The target is a head-tail connector protein from Dialister, or possibly one domain of it. The binding site is a largely helical surface where aliphatic side chains and tyrosines are flanked by charged residues. The binder is an antibody Fv, with heavy and light chain residues prefixed H: and L:; residues without a prefix belong to the target. Numbering runs sequentially along each chain and follows no antibody scheme.

Target sequence: MIDSLIQSSTTTVENVLRHPLSDYTTLPEDIKTAILYGVAYLYENRDTADFDAMIKLMRAMLFSYRDEVF

Starting design: VH: QVQLVQSGAEVKKPGSSVKVSCKASGGTFSDFFISWVRQAPGQGLEWMGGIFPKLDVANYAQKFQGRVTITADESTSTAYMELSSLRSEDTAVYYCARGFHDEEYRSFRPGGPLGIWGQGTTVTVSS VL: QSALTQPASVSASPGQSITISCTGTSSNDISNLKVSWYQQHPGKAPKLLIFDDSNRPSGVSHRFSGSKSGNTASLTISGLQAEDEADYYCSSGDIIIPAVFGTGTKVTVL

The two are predicted to dock like this:
Amino acid sequence: MIDSLIQSSTTTVENVLRHPLSDYTTLPEDIKTAILYGVAYLYENRDTADFDAMIKLMRAMLFSYRDEVF
Amino acid sequence: QVQLVQSGAEVKKPGSSVKVSCKASGGTFSDFFISWVRQAPGQGLEWMGGIFPKLDVANYAQKFQGRVTITADESTSTAYMELSSLRSEDTAVYYCARGFHDEEYRSFRPGGPLGIWGQGTTVTVSS
Amino acid sequence: QSALTQPASVSASPGQSITISCTGTSSNDISNLKVSWYQQHPGKAPKLLIFDDSNRPSGVSHRFSGSKSGNTASLTISGLQAEDEADYYCSSGDIIIPAVFGTGTKVTVL
Repeated sequence: MIDSLIQSSTTTVENVLRHPLSDYTTLPEDIKTAILYGVAYLYENRDTADFDAMIKLMRAMLFSYRDEVF
Repeated sequence: QVQLVQSGAEVKKPGSSVKVSCKASGGTFSDFFISWVRQAPGQGLEWMGGIFPKLDVANYAQKFQGRVTITADESTSTAYMELSSLRSEDTAVYYCARGFHDEEYRSFRPGGPLGIWGQGTTVTVSS
Repeated sequence: QSALTQPASVSASPGQSITISCTGTSSNDISNLKVSWYQQHPGKAPKLLIFDDSNRPSGVSHRFSGSKSGNTASLTISGLQAEDEADYYCSSGDIIIPAVFGTGTKVTVL
């Protein structure tokens, strides 16, 4: 159960960042915090999850880690 | 039945560091957020920070940022809190606590309810 | 980091009911956060009484009830008993909001 939630949250964070987490030698704490947020959100809202709302918050949490868009 | 057992009392000099351990037995450790809460003599409870061991993610209260380090060892089901640059006002009882869980609820949140508490570790910083 | 505001003390006779308030500050608004309540007897670790504003963990007496309205949470202890004499703390927090405890309330049973 929790391992699948971690994988789902990690995939979502990678999509927000637009690159894989393997690009980091050491994962920044803010990225790990975003993964934990996703796990908690998906666990508490499995049947009623609003993925757009979750992703919007993740984007705000990870703003400084995202690649710039031209 | 999960129990959290903490290391014994410590007496420290100002400027030194202390590392308190918190060992879980009888249940799952790494799937919960583990918090550290202190209580100075005659004072209230103060959240210091915590860790989610499975993801190795630690969060800290702003007051302690830079002085506290929280780690976990999944293989021994033990969390650690290290507080550096000790001062007399760091004299307190230090508790570890695990996120609450029952049949219908589990907290993964750093600010979530704390269901299981260790017995506390008294740290005295000599004046 | 400001603590949540609680009255310093509350007292009542056995059998009466008391209510302990927990109010957010300007820096720690709890309107949209979930509040927990803890009981602490002298020399002991805290014990969780209420989580998510109003839920009781298994094994906690139905004499303890919680509620929240706006920026104020409340713990009510009905049928006050001698063993209810203790310190009581609220706390709040969320996934990305650090935990904050209240200032604590000493309950005295007269």

Every structure and binding outcome here is computed, and none has been measured.

In the starting design, CDR-H2 lies against Ile6, Ile35 and Leu36, with salt bridges to Asp3 and Lys32. CDR-H1 meets Ile2 and Leu36, CDR-H3 reaches Ile2, Ala40 and Tyr43, and CDR-L3 rests on Tyr37, Ala40, Leu57 and Met61. Each variant is compared with its parent, the best design up to that point.

## Variant 1: H:Leu55Val

With H:Leu55Val, predicted binding to the target goes down. In the parent, this CDR-H2 leucine packs against Ile6, Ile35 and Leu36, while the variant has no reliable modelled pose. Valine is hydrophobic too, but it is shorter and branches next to the backbone, so it may fall short of this cluster. The parent is retained.

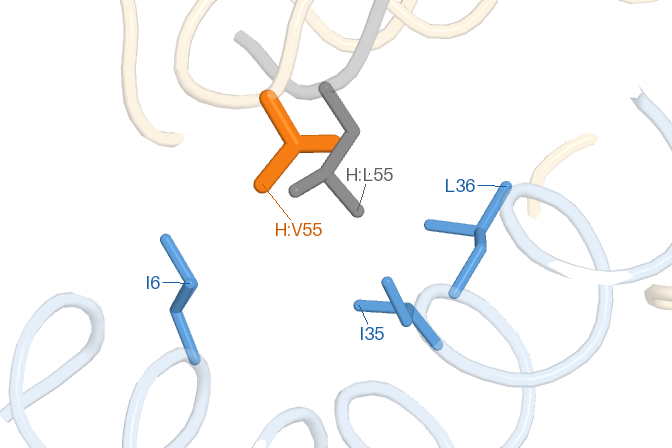
H:Leu55Val beside target Ile6, Ile35 and Leu36, with the old side chain gray, the new one orange and target residues blue. The close-ups each come from a single predicted structure, whose polar contacts are dashed; the description keeps to bonds found in a majority of the models.

## Variant 2: H:Asp31Ala

The H:Asp31Ala variant is expected to bind on par with the parent. Alanine keeps the contact that this CDR-H1 aspartate makes with Ile2, and H:Phe108 picks up Val39. A nonpolar contact has little use for a carboxylate, which may explain the indifference. The change is not kept.

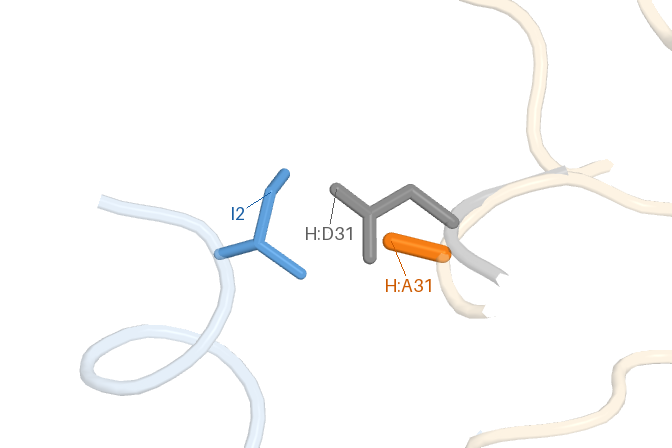
H:Asp31Ala next to target Ile2.

## Variant 3: L:Ile96Val

The computed verdict on L:Ile96Val is essentially unchanged binding. Isoleucine at this CDR-L3 position touches Leu57 and Met61; valine, one carbon smaller, reaches only Met61. H:Phe108 again adds Val39. The Leu57 contact seems dispensable, and the parent stays.

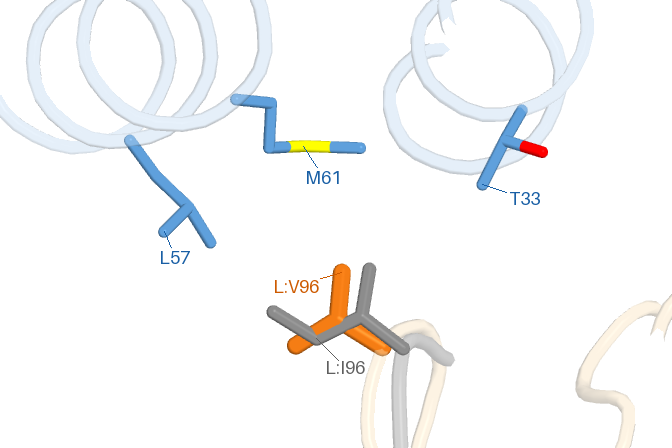
L:Ile96Val with target Thr33, Leu57 and Met61.

## Variant 4: H:Asp56Ala

For H:Asp56Ala, the predicted outcome against the parent is a wash. The CDR-H2 aspartate holds Lys32 through a salt bridge and a backbone hydrogen bond, whereas alanine only grazes Lys32 and Glu29. Elsewhere, H:Asp31 comes near the like-charged Asp3 and L:Ile96 leaves Met61. Salt bridges often repay little more than the cost of shedding water, which may be the case here. The aspartate remains.

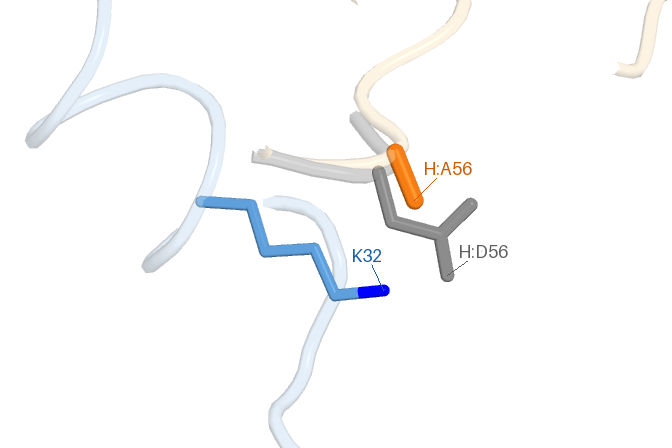
H:Asp56Ala near target Lys32.

## Variant 5: H:Phe108Asp

H:Phe108Asp is probably a worse binder, by prediction. The CDR-H3 phenylalanine lies against Ile2, Ala40 and Tyr43, and with aspartate the complex cannot be placed with confidence. A small charged group would give up that packing and be costly to bury on a nonpolar surface. The change is dropped.

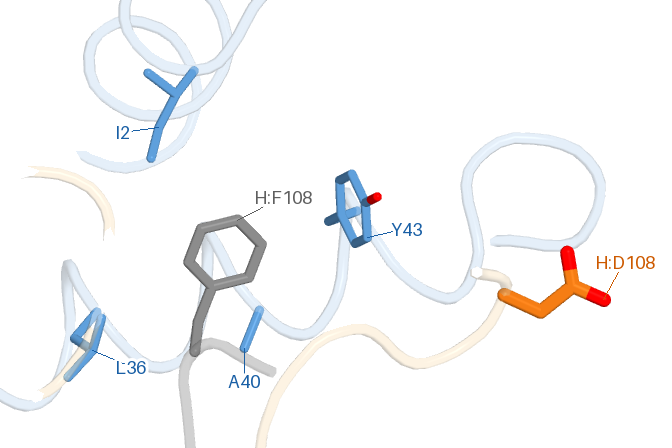
H:Phe108Asp, with the variant laid onto the earlier design's pose, among target Ile2, Leu36, Ala40 and Tyr43.

## Variant 6: H:Leu55Trp

When H:Leu55Trp is made, modelled binding falls. Leucine's fit against Ile6, Ile35 and Leu36 gives way to an uncertain pose. The large, rigid indole may be too bulky for the space. Since valine also loses, shape appears to matter as well as hydrophobicity, and leucine stays.

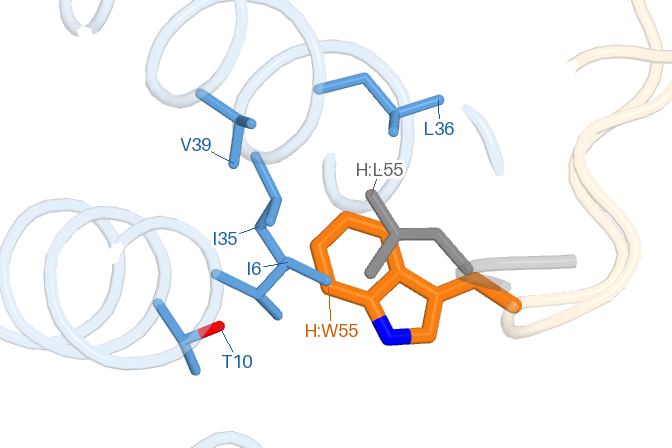
H:Leu55Trp with target Ile6, Thr10, Ile35, Leu36 and Val39.

## Variant 7: H:Leu55Arg

The H:Leu55Arg variant is predicted to bind more weakly than the parent. Once more, no dependable pose emerges. Arginine has an aliphatic stem, but its charged tip is a poor match for Ile6, Ile35 and Leu36, which offer no countercharge. The parent stands.

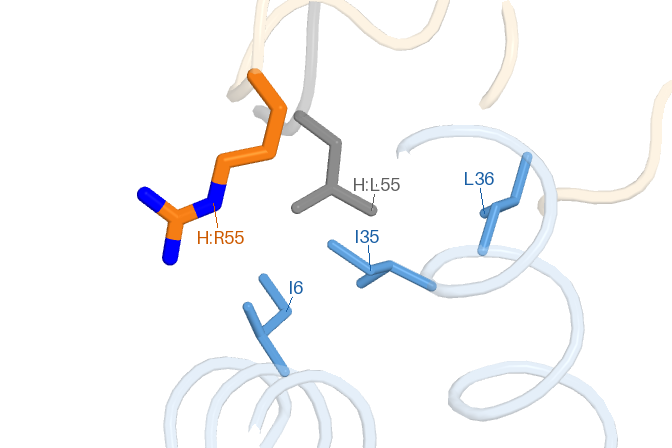
H:Leu55Arg, with the variant laid onto the earlier design's pose, beside target Ile6, Ile35 and Leu36.

## Variant 8: H:Pro110Trp

The verdict on H:Pro110Trp is improved predicted binding. The CDR-H3 proline has no steady contact with the target, and tryptophan merely brushes Leu36. Nearby, H:Arg106 gains Ile2 and H:Phe108 gains Val39, while L:Ile96 loses Met61.

The Val39 contact also appears in neutral variants, so it is unlikely to be the whole explanation. Replacing proline frees the backbone and may let the loop settle differently, though the contacts do not establish this. This variant becomes the parent.

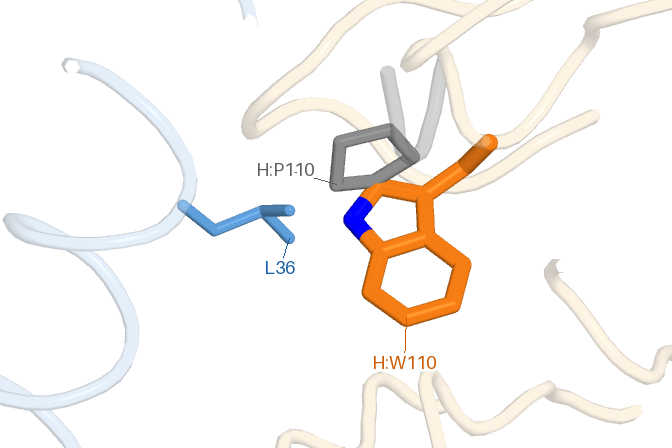
H:Pro110Trp near target Leu36.

## Variant 9: H:Leu55Ser/H:Tyr105Arg

Relative to the new parent, H:Leu55Ser/H:Tyr105Arg comes out as a large predicted loss. The leucine sits on Ile6, Ile35 and Leu36, while the CDR-H3 tyrosine only skims Tyr43; the variant has no trustworthy pose. A small, polar serine would leave the hydrophobic cluster uncovered, consistent with the other replacements of H:Leu55. The arginine's share cannot be separated, and neither change is kept.

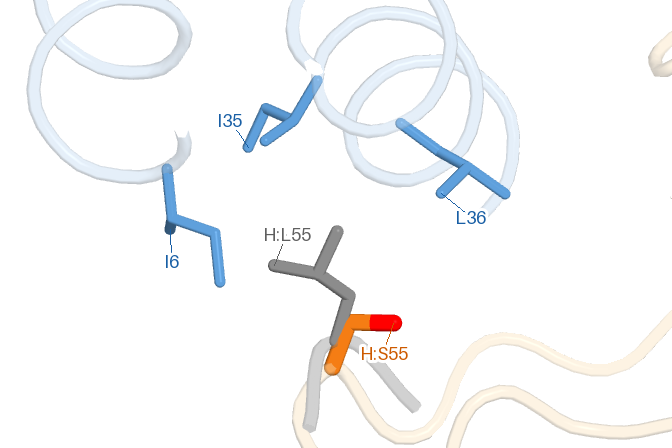
H:Leu55Ser, with the variant laid onto the earlier design's pose, facing target Ile6, Ile35 and Leu36.

## Variant 10: H:Ala58Thr/H:Phe108Leu

H:Ala58Thr/H:Phe108Leu is computed to be a likely better binder. In CDR-H2, alanine's faint contact with Glu29 is not maintained by threonine. In CDR-H3, leucine keeps phenylalanine's packing on Ala40 and Tyr43, gives up Ile2 and Val39, and adds a backbone hydrogen bond to Glu44. H:Arg109 now packs on Glu44, and H:Arg106 moves from Ile2 to Met1, coming close to the like-charged Arg46.

Unlike aspartate, leucine preserves the nonpolar character of H:108, and its smaller size may let the loop approach Glu44. Neither change is tested alone, so the credit belongs to the pair, and both are carried forward.

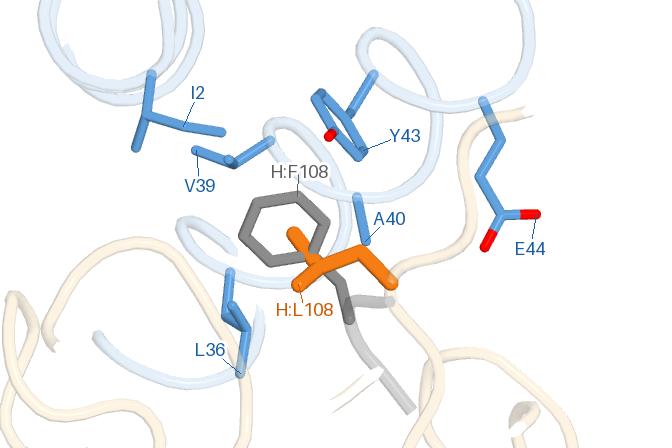
H:Phe108Leu with target Ile2, Leu36, Val39, Ala40, Tyr43 and Glu44.

## Variant 11: H:Phe52His/H:Arg109Thr

With H:Phe52His/H:Arg109Thr, predicted binding drops sharply. In the parent, the CDR-H2 phenylalanine covers Leu36, and the CDR-H3 arginine both packs on Glu44 and forms a salt bridge with it. The variant's pose is unresolved. Histidine is a more polar partner for a leucine, and threonine lacks arginine's reach and charge, so either could be responsible. Both are discarded.

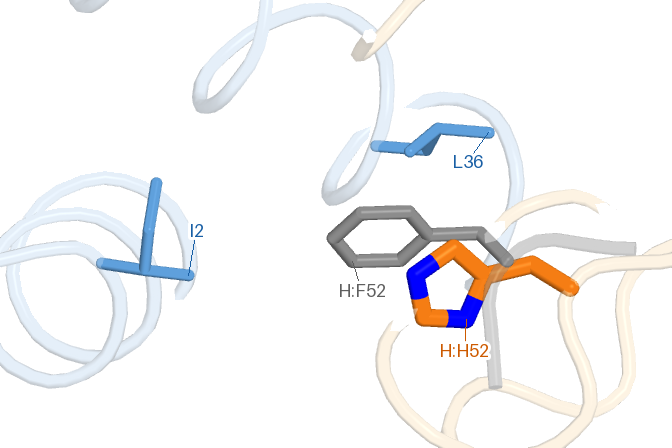
H:Phe52His near target Ile2 and Leu36.

## Variant 12: H:Asp102Asn

The H:Asp102Asn variant is expected to bind more strongly than the parent. The CDR-H3 aspartate has no stable target contact, and asparagine only just reaches Tyr43. The clearer difference is next door, where H:His101 now packs against Ile2 and Tyr43. Removing a charge while keeping nearly the same shape may allow this stretch of loop to lie closer to the target. This variant becomes the parent.

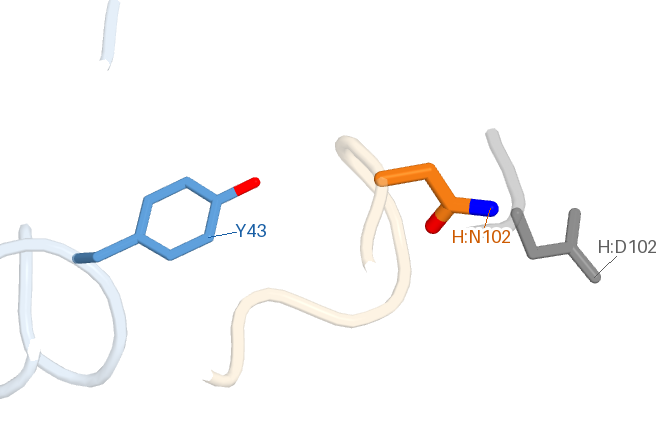
H:Asp102Asn beside target Tyr43, with the old binder laid onto the new pose.

## Variant 13: H:Arg106His/L:Ile96Thr

The modelled verdict on H:Arg106His/L:Ile96Thr is greatly reduced binding. The CDR-H3 arginine spans Met1, Tyr43 and Arg46; histidine packs on Ile2 and Tyr43 and makes a backbone hydrogen bond with the latter. In CDR-L3, threonine loses isoleucine's contact with Tyr37. H:Leu108 gains Ile2, but H:His101 loses its packing on Ile2 and Tyr43 and its hydrogen bond to Tyr43.

Relieving the like-charge pairing with Arg46 is evidently not enough. The displaced H:His101 and the more polar side chain at L:96 are both plausible costs, and the parent is retained.

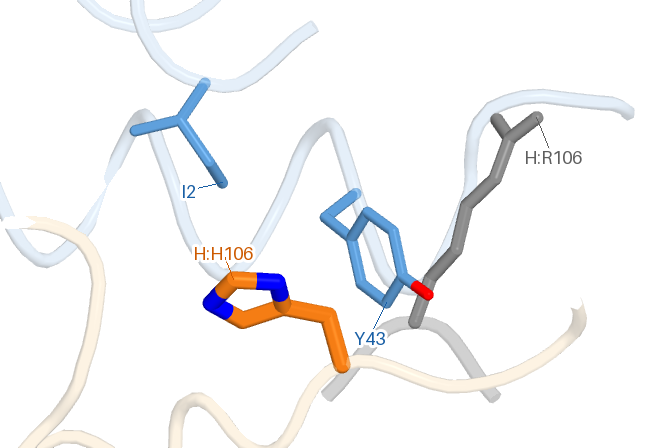
H:Arg106His with target Ile2 and Tyr43, the old binder laid onto the new pose.

## Variant 14: H:Asp56Glu

Against the parent, the predicted result of H:Asp56Glu is a loss. Glutamate keeps the backbone hydrogen bond to Lys32 but not the salt bridge, and H:Arg106 slips off Met1. Because alanine gives up the same bridge without penalty in an earlier parent, that loss alone is a doubtful explanation. The longer charged side chain may be harder to accommodate, but the contacts leave the cause open. Aspartate is kept.

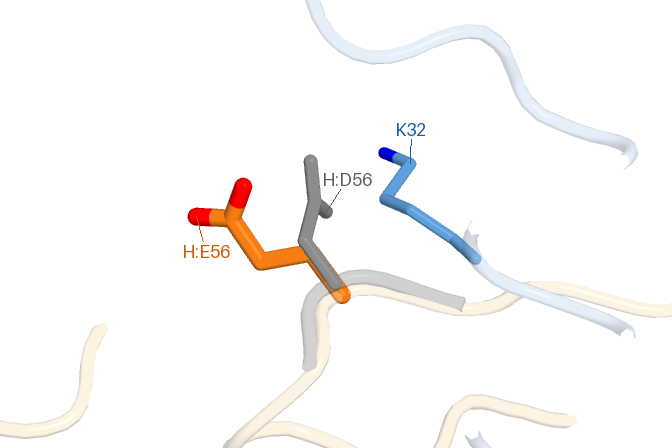
H:Asp56Glu next to target Lys32.

## Variant 15: H:Lys54Thr/H:Val57Ile

H:Lys54Thr/H:Val57Ile is predicted to be a much worse binder. Both changes lie in CDR-H2. Threonine retains lysine's packing on Ile6 but cannot form its salt bridge to Asp3. Isoleucine touches Lys32 and Leu36 just as valine does, and H:Arg106 loses Met1. The missing bridge is the most visible cost, although crowding by isoleucine cannot be excluded. Neither change is adopted.

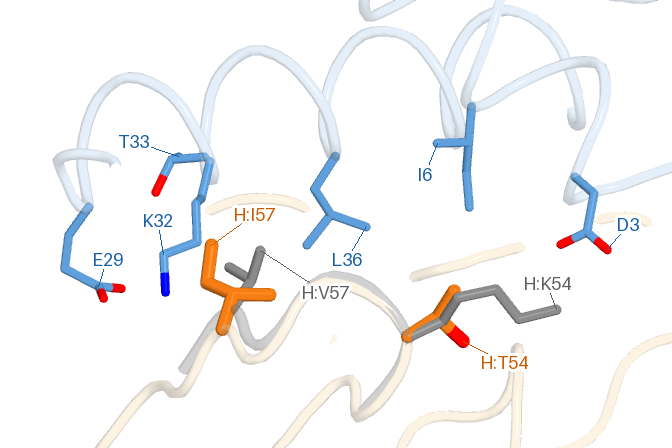
H:Lys54Thr/H:Val57Ile with target Asp3, Ile6, Glu29, Lys32, Thr33 and Leu36.

## The resulting design

The best design overall is variant 12, which carries H:Ala58Thr/H:Asp102Asn/H:Phe108Leu/H:Pro110Trp. Its predicted binding is far better than that of the starting design, and its modelled interface is moderately confident.

Final design: VH: QVQLVQSGAEVKKPGSSVKVSCKASGGTFSDFFISWVRQAPGQGLEWMGGIFPKLDVTNYAQKFQGRVTITADESTSTAYMELSSLRSEDTAVYYCARGFHNEEYRSLRWGGPLGIWGQGTTVTVSS VL: QSALTQPASVSASPGQSITISCTGTSSNDISNLKVSWYQQHPGKAPKLLIFDDSNRPSGVSHRFSGSKSGNTASLTISGLQAEDEADYYCSSGDIIIPAVFGTGTKVTVL

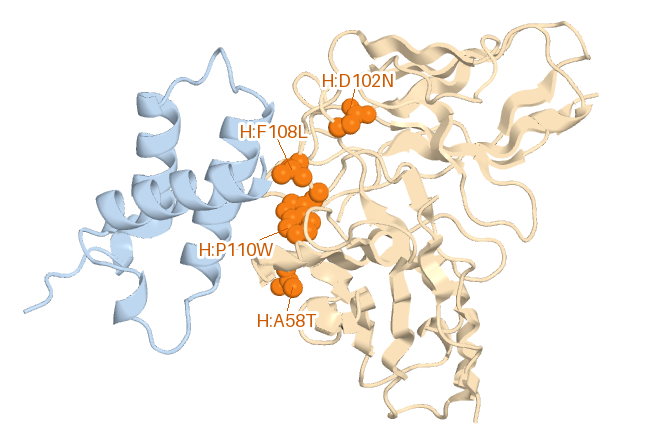
The whole final complex, with the target pale blue, the binder pale orange and side chains that differ from the start shown as orange spheres.

The predictions favor a closely fitted hydrophobic center. The cluster of Ile6, Ile35 and Leu36 prefers leucine at H:55 over the smaller, bulkier and charged alternatives tried, with H:Phe33, H:Phe52 and H:Val57 also covering Leu36. Ala40 and Tyr43 suit a nonpolar side chain at H:108, where leucine serves and aspartate is disfavored. H:Ile-free stretches of CDR-H3 aside, the light chain completes this surface, with L:Ile95 and L:Ile96 on Tyr37.

Around that center, the favored design pairs H:Lys54 with Asp3 and H:Arg109 with Glu44, and sets H:His101 and H:Arg106 against Tyr43. Changes to the lysine and arginines are tested only in pairs, so keeping them is a cautious inference. H:31 and H:56 tolerate alanine, though glutamate at H:56 is best avoided. Finally, the predictions favor tryptophan at H:110 and neutral asparagine at H:102, residues that scarcely meet the target but appear to help their CDR-H3 neighbors reach it.